# Binder substitutions against a *Xenorhabdus bovienii* DUF6445 protein

The target is a DUF6445 family protein from *Xenorhabdus bovienii*.

Target sequence: MSYINEDVSASCPKPDGFAQGKFRIAVANDNEKRRDNVHVDQQKYSGIVYLAPNSLCKGGVAFYKHEKTGEIFFNKTVIQSEEFPTFGGDDFHKRVLSYFKDADNWEKIGEIPMRFNRAVIIMARVFHGSTGIFGDSMENGRLTQHFEFYTNDN

Starting minibinder: MPTLREILEEFLRLAEALERYYKEKYGIDLPAVVIDILRDPETGEPYLRVTVWEDGKPYESFILRPRR

Here is the predicted structure of the unmutated complex.
């Protein structure tokens, strides 16, 4: 891959030491579990540019609704809902991760298909996750380029 | 010739503007803005197709061209 990390200086008003524009390749048996699980991100916007040829593309990015509340954003209503992990203890983050991994908590409400040369700007605090796993090598896997956008006002 | 950084900054500004517009006018919280980079089949010139998505489906699309 000739483009890995070439444009790490891209456009966040306050990039705090992470690489902008990093390339990722995912294959069928080498799944990046964090991106494929339902999650939210701390930045305000996430950018994904799809770079796999259209003949290889499967899936894309899916969006989810929290089953018990109907919310699409991670917010106070979700945090205060029944069975959401209570803050505290050394294992709090593990309990939150387990909650997000439990498919019974989420209803898939739609998917933006992967397409070559498609950029998706995601409101990063909505519930989302990557879909579609394909390929078995660096040449035919799921190639994406990622960006994180923060604001000074949040 | 625009750099990658300049292109992404334009995409971000567009997404922010659309987010505010749909929130203010329709009360809609957009989950995402989709930008396809396409080429005119007759001229070979690049253009953008911008799609706003609501409830997991495309809601509206716009065509943006570089020369006005």
């Amino acid at each position: 891959m000739s483009y890995i990390n070439e444009d790490v200086s891209a456009s966040c008003p306050k990039p705090d030491g992470f690489a902008q524009g990093k390339f990722r390749i995912a294959v069928a048996n080498d799944n990046e579990k964090r991106r494929d699980n339902v999650h939210v991100d701390q930045q305000k916007y996430s950018g994904i540019v799809y770079l796999a040829p259209n003949s290889l593309c499967k899936g894309g990015v899916a969006f989810y609704k929290h089953e018990k509340t109907g919310e699409i954003f991670f917010n106070k209503t979700v945090i205060q809902s029944e069975e959401f992990p209570t803050f505290g203890g050394d294992d709090f983050h593990k309990r939150v991760l387990s909650y997000f991994k439990d498919a019974d908590n989420w209803e898939k409400i739609g998917e933006i298909p992967m397409r070559f040369n498609r950029a998706v700007i995601i409101m990063a605090r909505v519930f989302h996750g990557s879909t579609g796993i394909f390929g078995d090598s660096m040449e035919n896997g799921r190639l994406t380029q990622h960006f994180e956008f923060y604001t000074n006002d949040n | 010739m625009p750099t990658l950084r300049e292109i992404l900054e334009e995409f971000l500004r567009l997404a922010e503007a659309l987010e505010r517009y749909y929130k203010e006018k329709y009360g809609i919280d957009l989950p995402a803005v989709v930008i396809d980079i396409l080429r005119d089949p007759e001229t070979g010139e690049p253009y953008l197709r911008v799609t706003v998505w609501e409830d997991g489906k495309p809601y509206e699309s716009f065509i943006l061209r570089p020369r006005r």

All structures and binding effects described here are computed, and none is measured.

## Strand 1, helix 1 and the Gly56 loop

The first mutant combines I37H and G56L. Binder Ile37, in strand 1, packs against target Asn117 and shares a backbone hydrogen bond with it, while loop residue Gly56 grazes target Ile109, Gly110 and Glu111. The pair is predicted to impair binding severely. No reliable pose emerges, and the two effects cannot be separated.

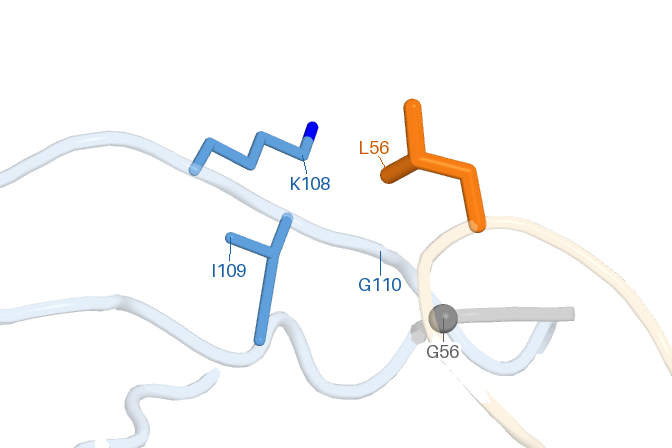
G56L is shown near target Lys108, Ile109 and Gly110, with the old side chain gray, the new one orange and target residues blue, as in all close-ups. Dashes in these pictures mark polar contacts in a single prediction; the text counts only contacts that most of the models share.

G56R changes the same lightly contacting glycine on its own and is predicted to weaken binding. Arg56 only brushes target Ile109, and the backbone bond from binder Ile37 to target Asn117 disappears. The loop may need glycine's backbone freedom.

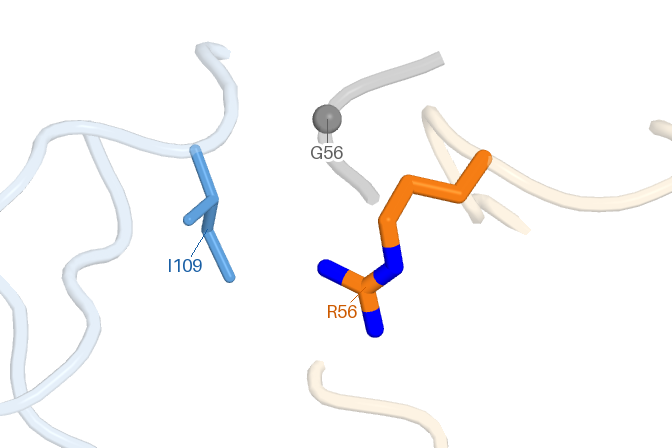
G56R is shown beside target Ile109, with the old binder overlaid on the new pose.

E16I and E19L replace two helix 1 glutamates. Glu16 packs against target Tyr45, while Glu19 hydrogen-bonds to that tyrosine and touches target Met123. Predicted binding is essentially unchanged. In a shifted pose, Ile16 reaches target Tyr45, Ile121 and Phe149, and Leu19 lies against Tyr45 and Met123. The added nonpolar contact may simply offset the lost hydrogen bond.

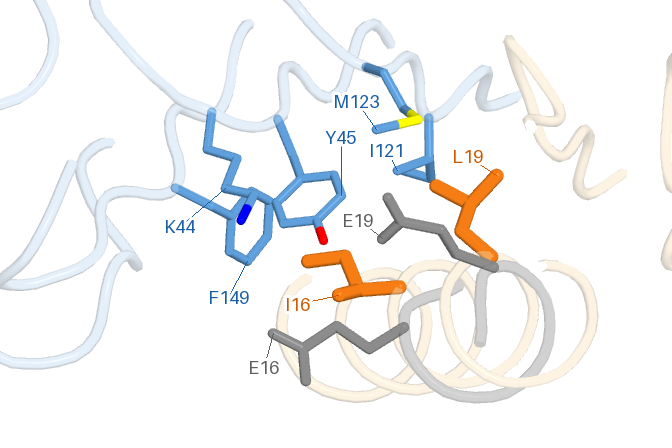
E16I and E19L are shown with target Lys44, Tyr45, Ile121, Met123 and Phe149.

A32V and D36Q both fall in strand 1, where Ala32 rests on target Phe63 and Asp36 forms a salt bridge with target Arg118. The calculation strongly disfavors this mutant and finds no dependable pose. Valine may crowd the interface, and neutral glutamine cannot keep the charge pair, so either could contribute.

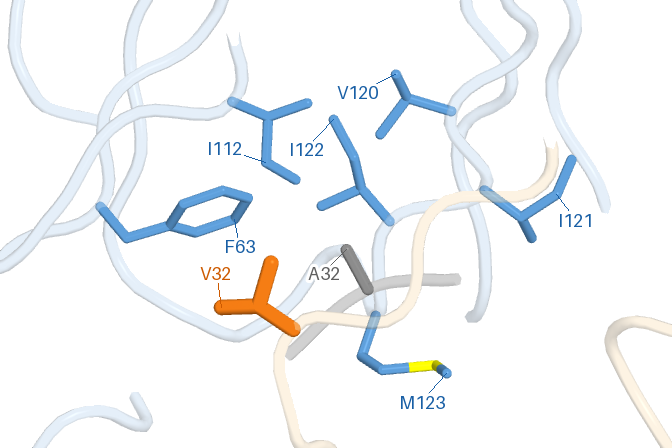
A32V is overlaid on the parent pose among target Phe63, Ile112 and Val120 through Met123.

V34W alters a strand 1 valine that packs against target Ile112 and Arg118. It is predicted to impair binding. The pose becomes uncertain, plausibly because an indole ring is too large for the space valine occupies.

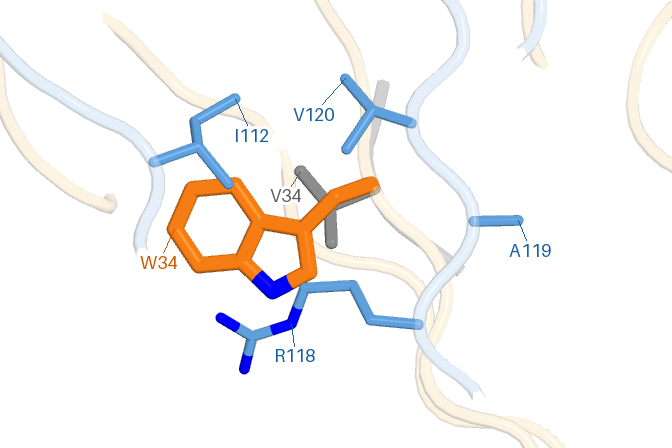
V34W is shown with target Ile112, Arg118, Ala119 and Val120.

The next mutant carries V33M and G56N. Val33 makes a backbone hydrogen bond with target Ile121, and Gly56 skims target residues 109 to 111. Binding is predicted to weaken, with no well-defined pose. Methionine favors strands less than valine does, but losing the glycine could also explain the result.

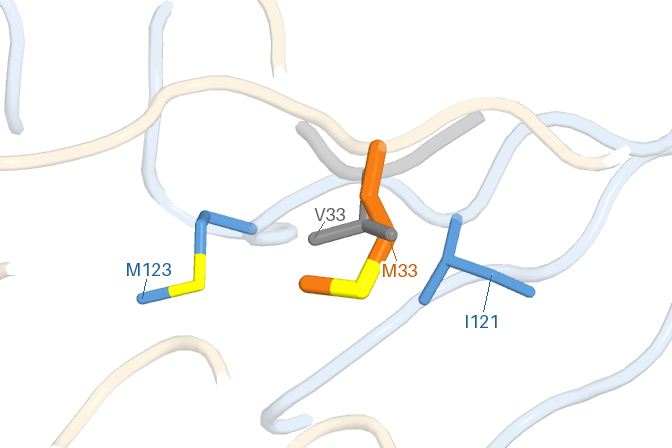
V33M is shown beside target Ile121 and Met123.

L4M changes an early helix 1 residue in faint contact with target Gln145 and Phe147. The calculation is indifferent to it. Met4 touches the same pair just as lightly, consistent with a peripheral position.

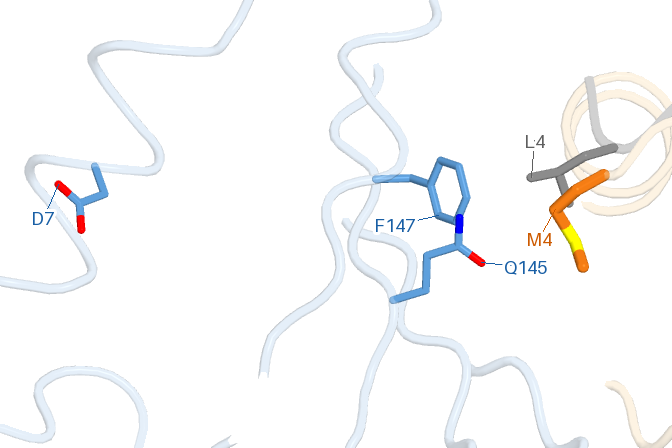
L4M is shown with target Asp7, Gln145 and Phe147.

A32L, made alone, enlarges the strand 1 alanine that sits against target Phe63. It is predicted to weaken binding sharply, and the complex has no reliable pose. Target Ile112 and Val120 through Met123 also surround this position, probably leaving too little room for leucine.

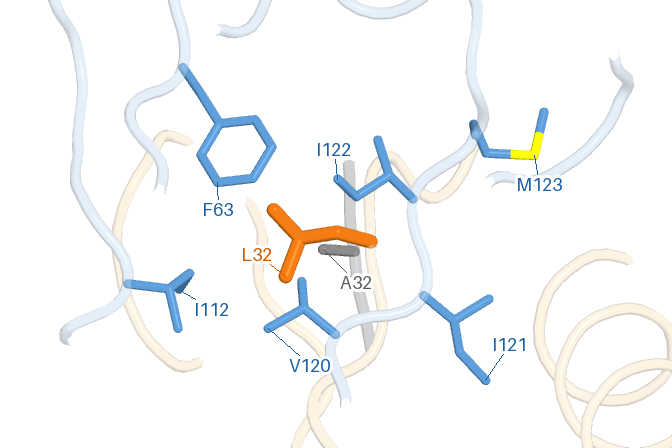
A32L is shown among target Phe63, Ile112 and Val120 through Met123.

## Helix 1 and the ends of strand 1

L8M is paired with D55N. Leu8, in helix 1, packs against target Phe147, and loop residue Asp55 grazes target Ile109. This mutant is predicted to improve binding and becomes the parent sequence. Met8 keeps Phe147 and also reaches target Val49, while Asn55 remains marginal. The flexible methionine may fit this hydrophobic patch better, although neither substitution is tested alone.

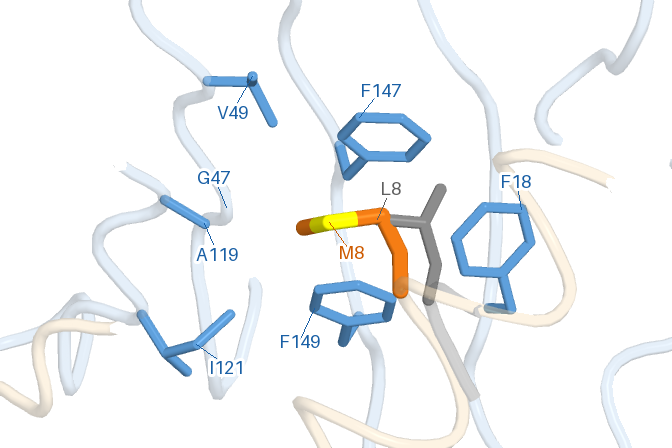
L8M is shown with nearby target residues, including Gly47, Val49, Ala119 and Phe147.

P31T acts at the start of strand 1, where Pro31 touches target Phe63 and Val126 and shares a backbone hydrogen bond with target Met123. It is predicted to strengthen binding greatly and joins L8M and D55N in the parent sequence. Thr31 retains the Met123 bond and the Val126 contact. Binder Trp53 now packs against target Phe63 in place of residues 31 and 32, and binder Met8 gains target Gly47, while a few other contacts fade. Threonine suits a β-strand and supplies the backbone NH that proline lacks, so more regular strand pairing is a plausible cause.

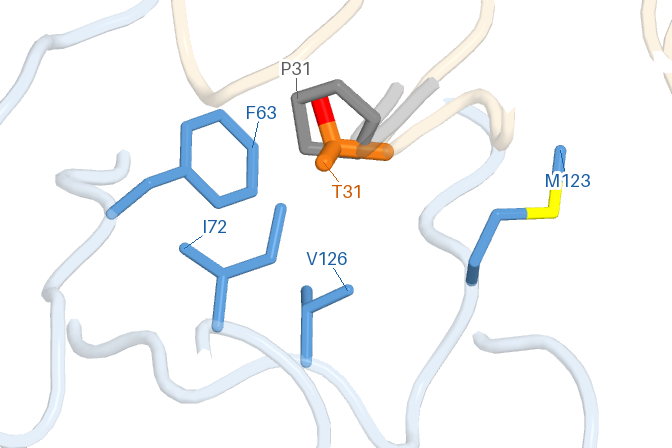
P31T is shown with target Phe63, Ile72, Met123 and Val126.

L4F and F11Y modify helix 1, where Leu4 now packs against target Gln145 and Phe11 against target Ala119. Predicted binding stays level. Phe4 adds target Val49 and Phe147, but Tyr11 only brushes Ala119 and Ile121, and binder Met8 loses target Gly47 and Ala119. The gains and losses may cancel.

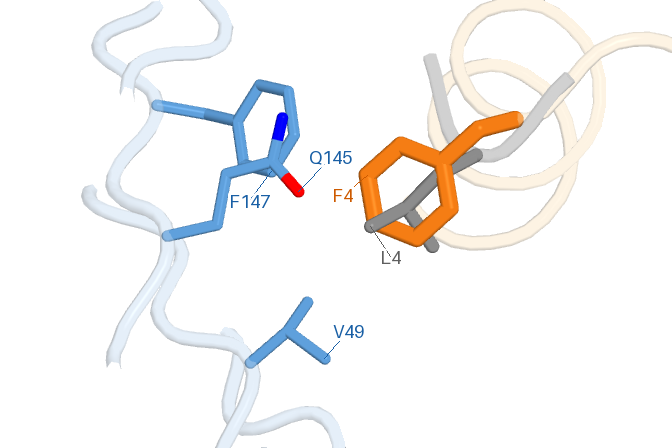
L4F is shown with target Val49, Gln145 and Phe147.

D36E lengthens the acid that pairs with target Arg118, and N55D restores a charge in the loop that skims target Ile72 and Ile109. The calculation disfavors the combination. Glu36 keeps the salt bridge and packs against Arg118, Asp55 remains peripheral, and binder Arg49 is no longer close to target Arg115 and Arg118. These contacts do not explain the decline.

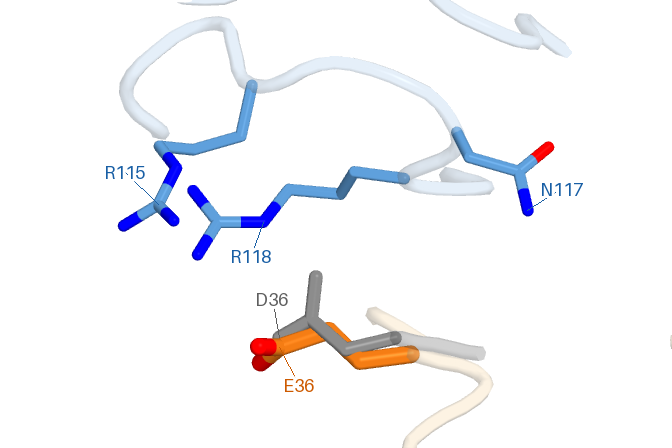
D36E is shown with target Arg115, Asn117 and Arg118.

R5K and E16V lie in helix 1, where Arg5 grazes target Phe147 and Glu16 packs against target Tyr45. Together they have no clear predicted effect. Lys5 packs against target Gln20 and Phe147, and Val16 keeps Tyr45, suggesting that this contact needs no negative charge.

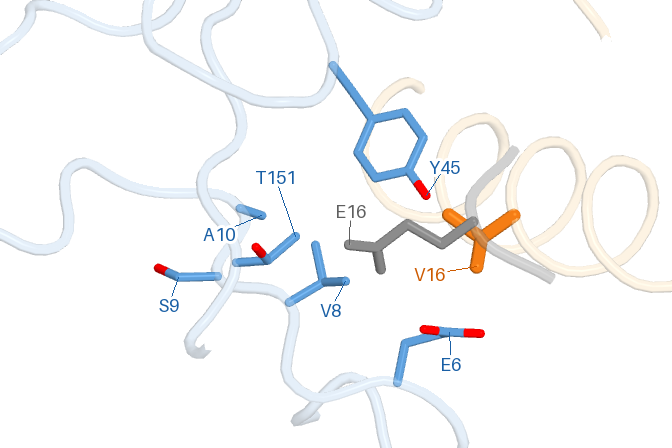
E16V is shown with nearby target residues, including Val8, Tyr45 and Thr151.

F11Y is next combined with L30I. Phe11 rests on target Ala119, and Leu30, just before strand 1, lightly touches target Phe73 and Met123. The mutant is neutral in the calculation. Tyr11 packs against Ala119 and Ile121, and Ile30 against Met123, but binder Ile37 loses its backbone bond to target Asn117, perhaps offsetting the extra packing.

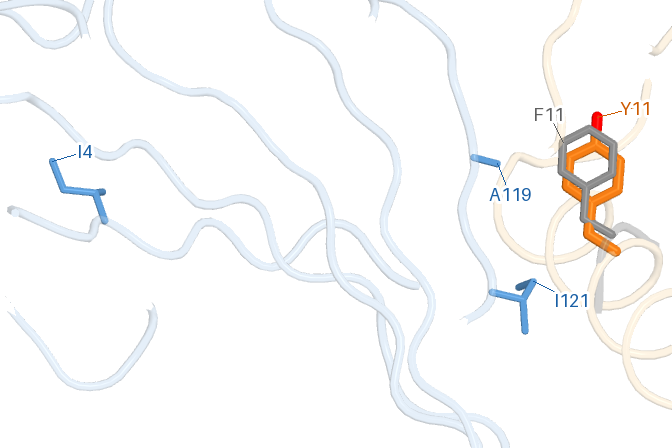
F11Y is shown with target Ile4, Ala119 and Ile121.

## Strand 2, helix 1 and position 32

W53F accompanies N55D. Trp53, in strand 2, covers target Phe63, Glu111 and Ile112, while Asn55 brushes target Ile72 and Ile109. Predicted binding hardly changes. Phe53 keeps only Ile112, and Asp55 stays marginal, so a smaller ring appears sufficient. The tolerance of Asp55 here also points toward D36E as the earlier liability, without proving it.

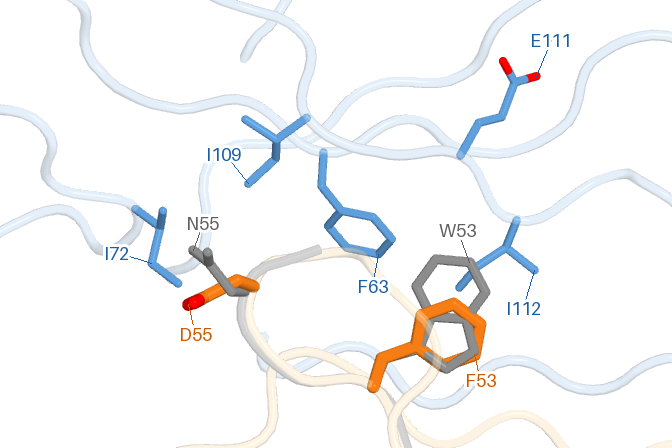
W53F and N55D are shown with target Phe63, Ile72, Ile109, Glu111 and Ile112.

R20K exchanges a helix 1 residue that has no persistent target contact. The calculation shows no preference. Lys20 likewise stays free of the target and preserves the charge.

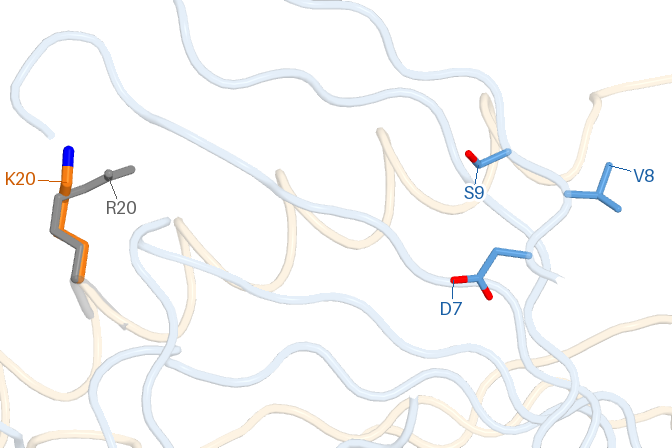
R20K is shown with target Asp7, Val8 and Ser9.

R13K and A32S form the next mutant. Arg13 makes no stable target contact, and Ala32 now lightly touches target Phe63, Ile112 and Val120 through Met123. Predicted binding is about the same. Lys13 remains uninvolved and Ser32 keeps most of these light contacts, although binder Trp53 loses Phe63. Serine is probably small enough to fit.

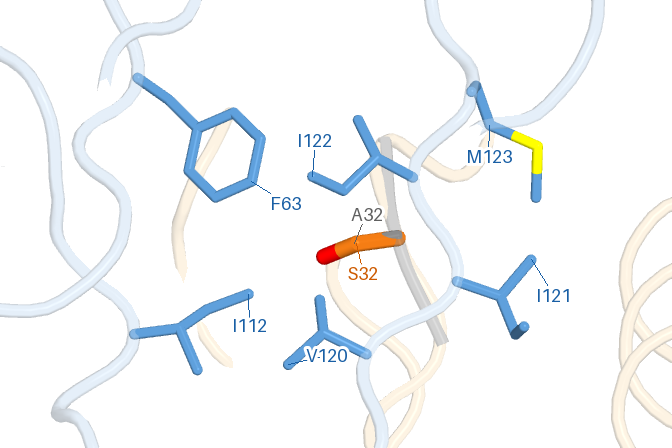
A32S is shown among target Phe63, Ile112 and Val120 through Met123.

F11Y, at the phenylalanine resting on target Ala119, is then paired with A32V, at the enclosed strand 1 alanine. The mutant is predicted to impair binding markedly. The binder adopts a different pose, with Tyr11 on target Tyr45 and Ile121, and Val32 on target Ala119 and Ile121. Crowding by valine is the likelier cause, since Tyr11 appears in two neutral mutants and every mutant with valine or leucine at position 32 is strongly disfavored.

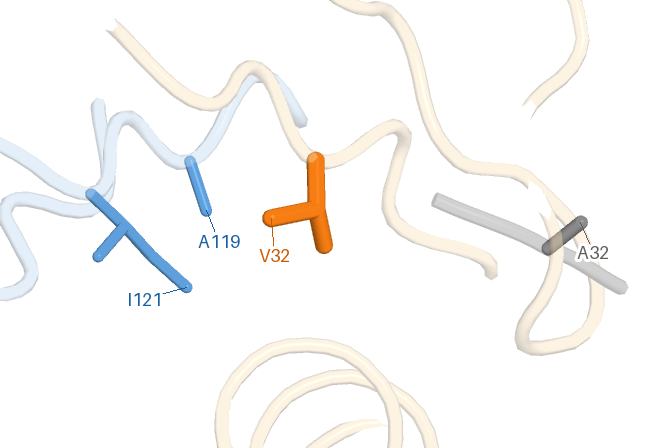
A32V is shown with target Ala119 and Ile121, with the old binder overlaid on the new pose.

L12A shortens a helix 1 leucine that packs against target Tyr45 and Phe149. It leaves predicted binding largely unaffected. Ala12 keeps Phe149, binder Phe11 gains target Ile121, and binder Glu19 forms a salt bridge with target Lys44. These adjustments may compensate for the smaller side chain.

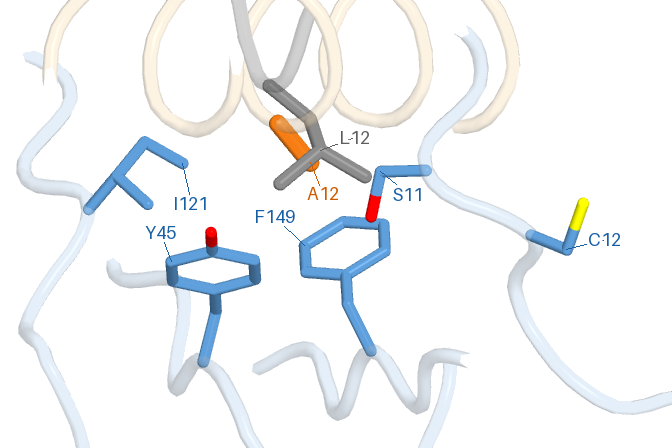
L12A is shown with target Ser11, Cys12, Tyr45, Ile121 and Phe149.

## The complete interface

The best design carries L8M, P31T and D55N. It is predicted to bind far better than the starting minibinder, and its interface is modelled with confidence.

Final sequence: MPTLREIMEEFLRLAEALERYYKEKYGIDLTAVVIDILRDPETGEPYLRVTVWENGKPYESFILRPRR

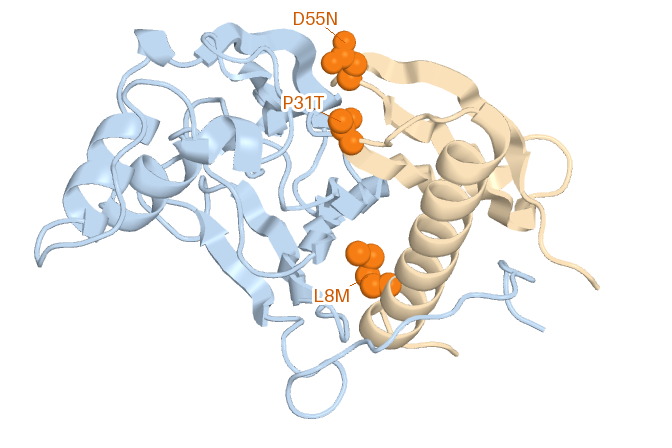
The final complex is shown with the target pale blue, the binder pale orange and the side chains that differ from the start as orange spheres.

The predictions favor a binder strand that pairs with the target backbone, with binder residues 31, 33, 35 and 37 bonding to target Met123, Ile121, Ala119 and Asn117, respectively. Threonine in place of proline at position 31 gives the largest predicted gain. Along this strand, the calculation favors alanine or serine at 32, a compact hydrophobic residue such as valine at 34, and probably aspartate at 36, opposite target Arg118.

Binder helix 1 covers a largely nonpolar target surface that includes Tyr45, Val49, Ile121, Phe147 and Phe149. Methionine at binder position 8 appears to suit it, while positions 4, 11, 12, 16 and 19 tolerate change, and extra hydrophobic contact there brings no clear predicted gain. In strand 2, either tryptophan or phenylalanine at 53 can cover target Ile112. The calculation argues against valine or leucine at 32, tryptophan at 34 and replacement of Gly56.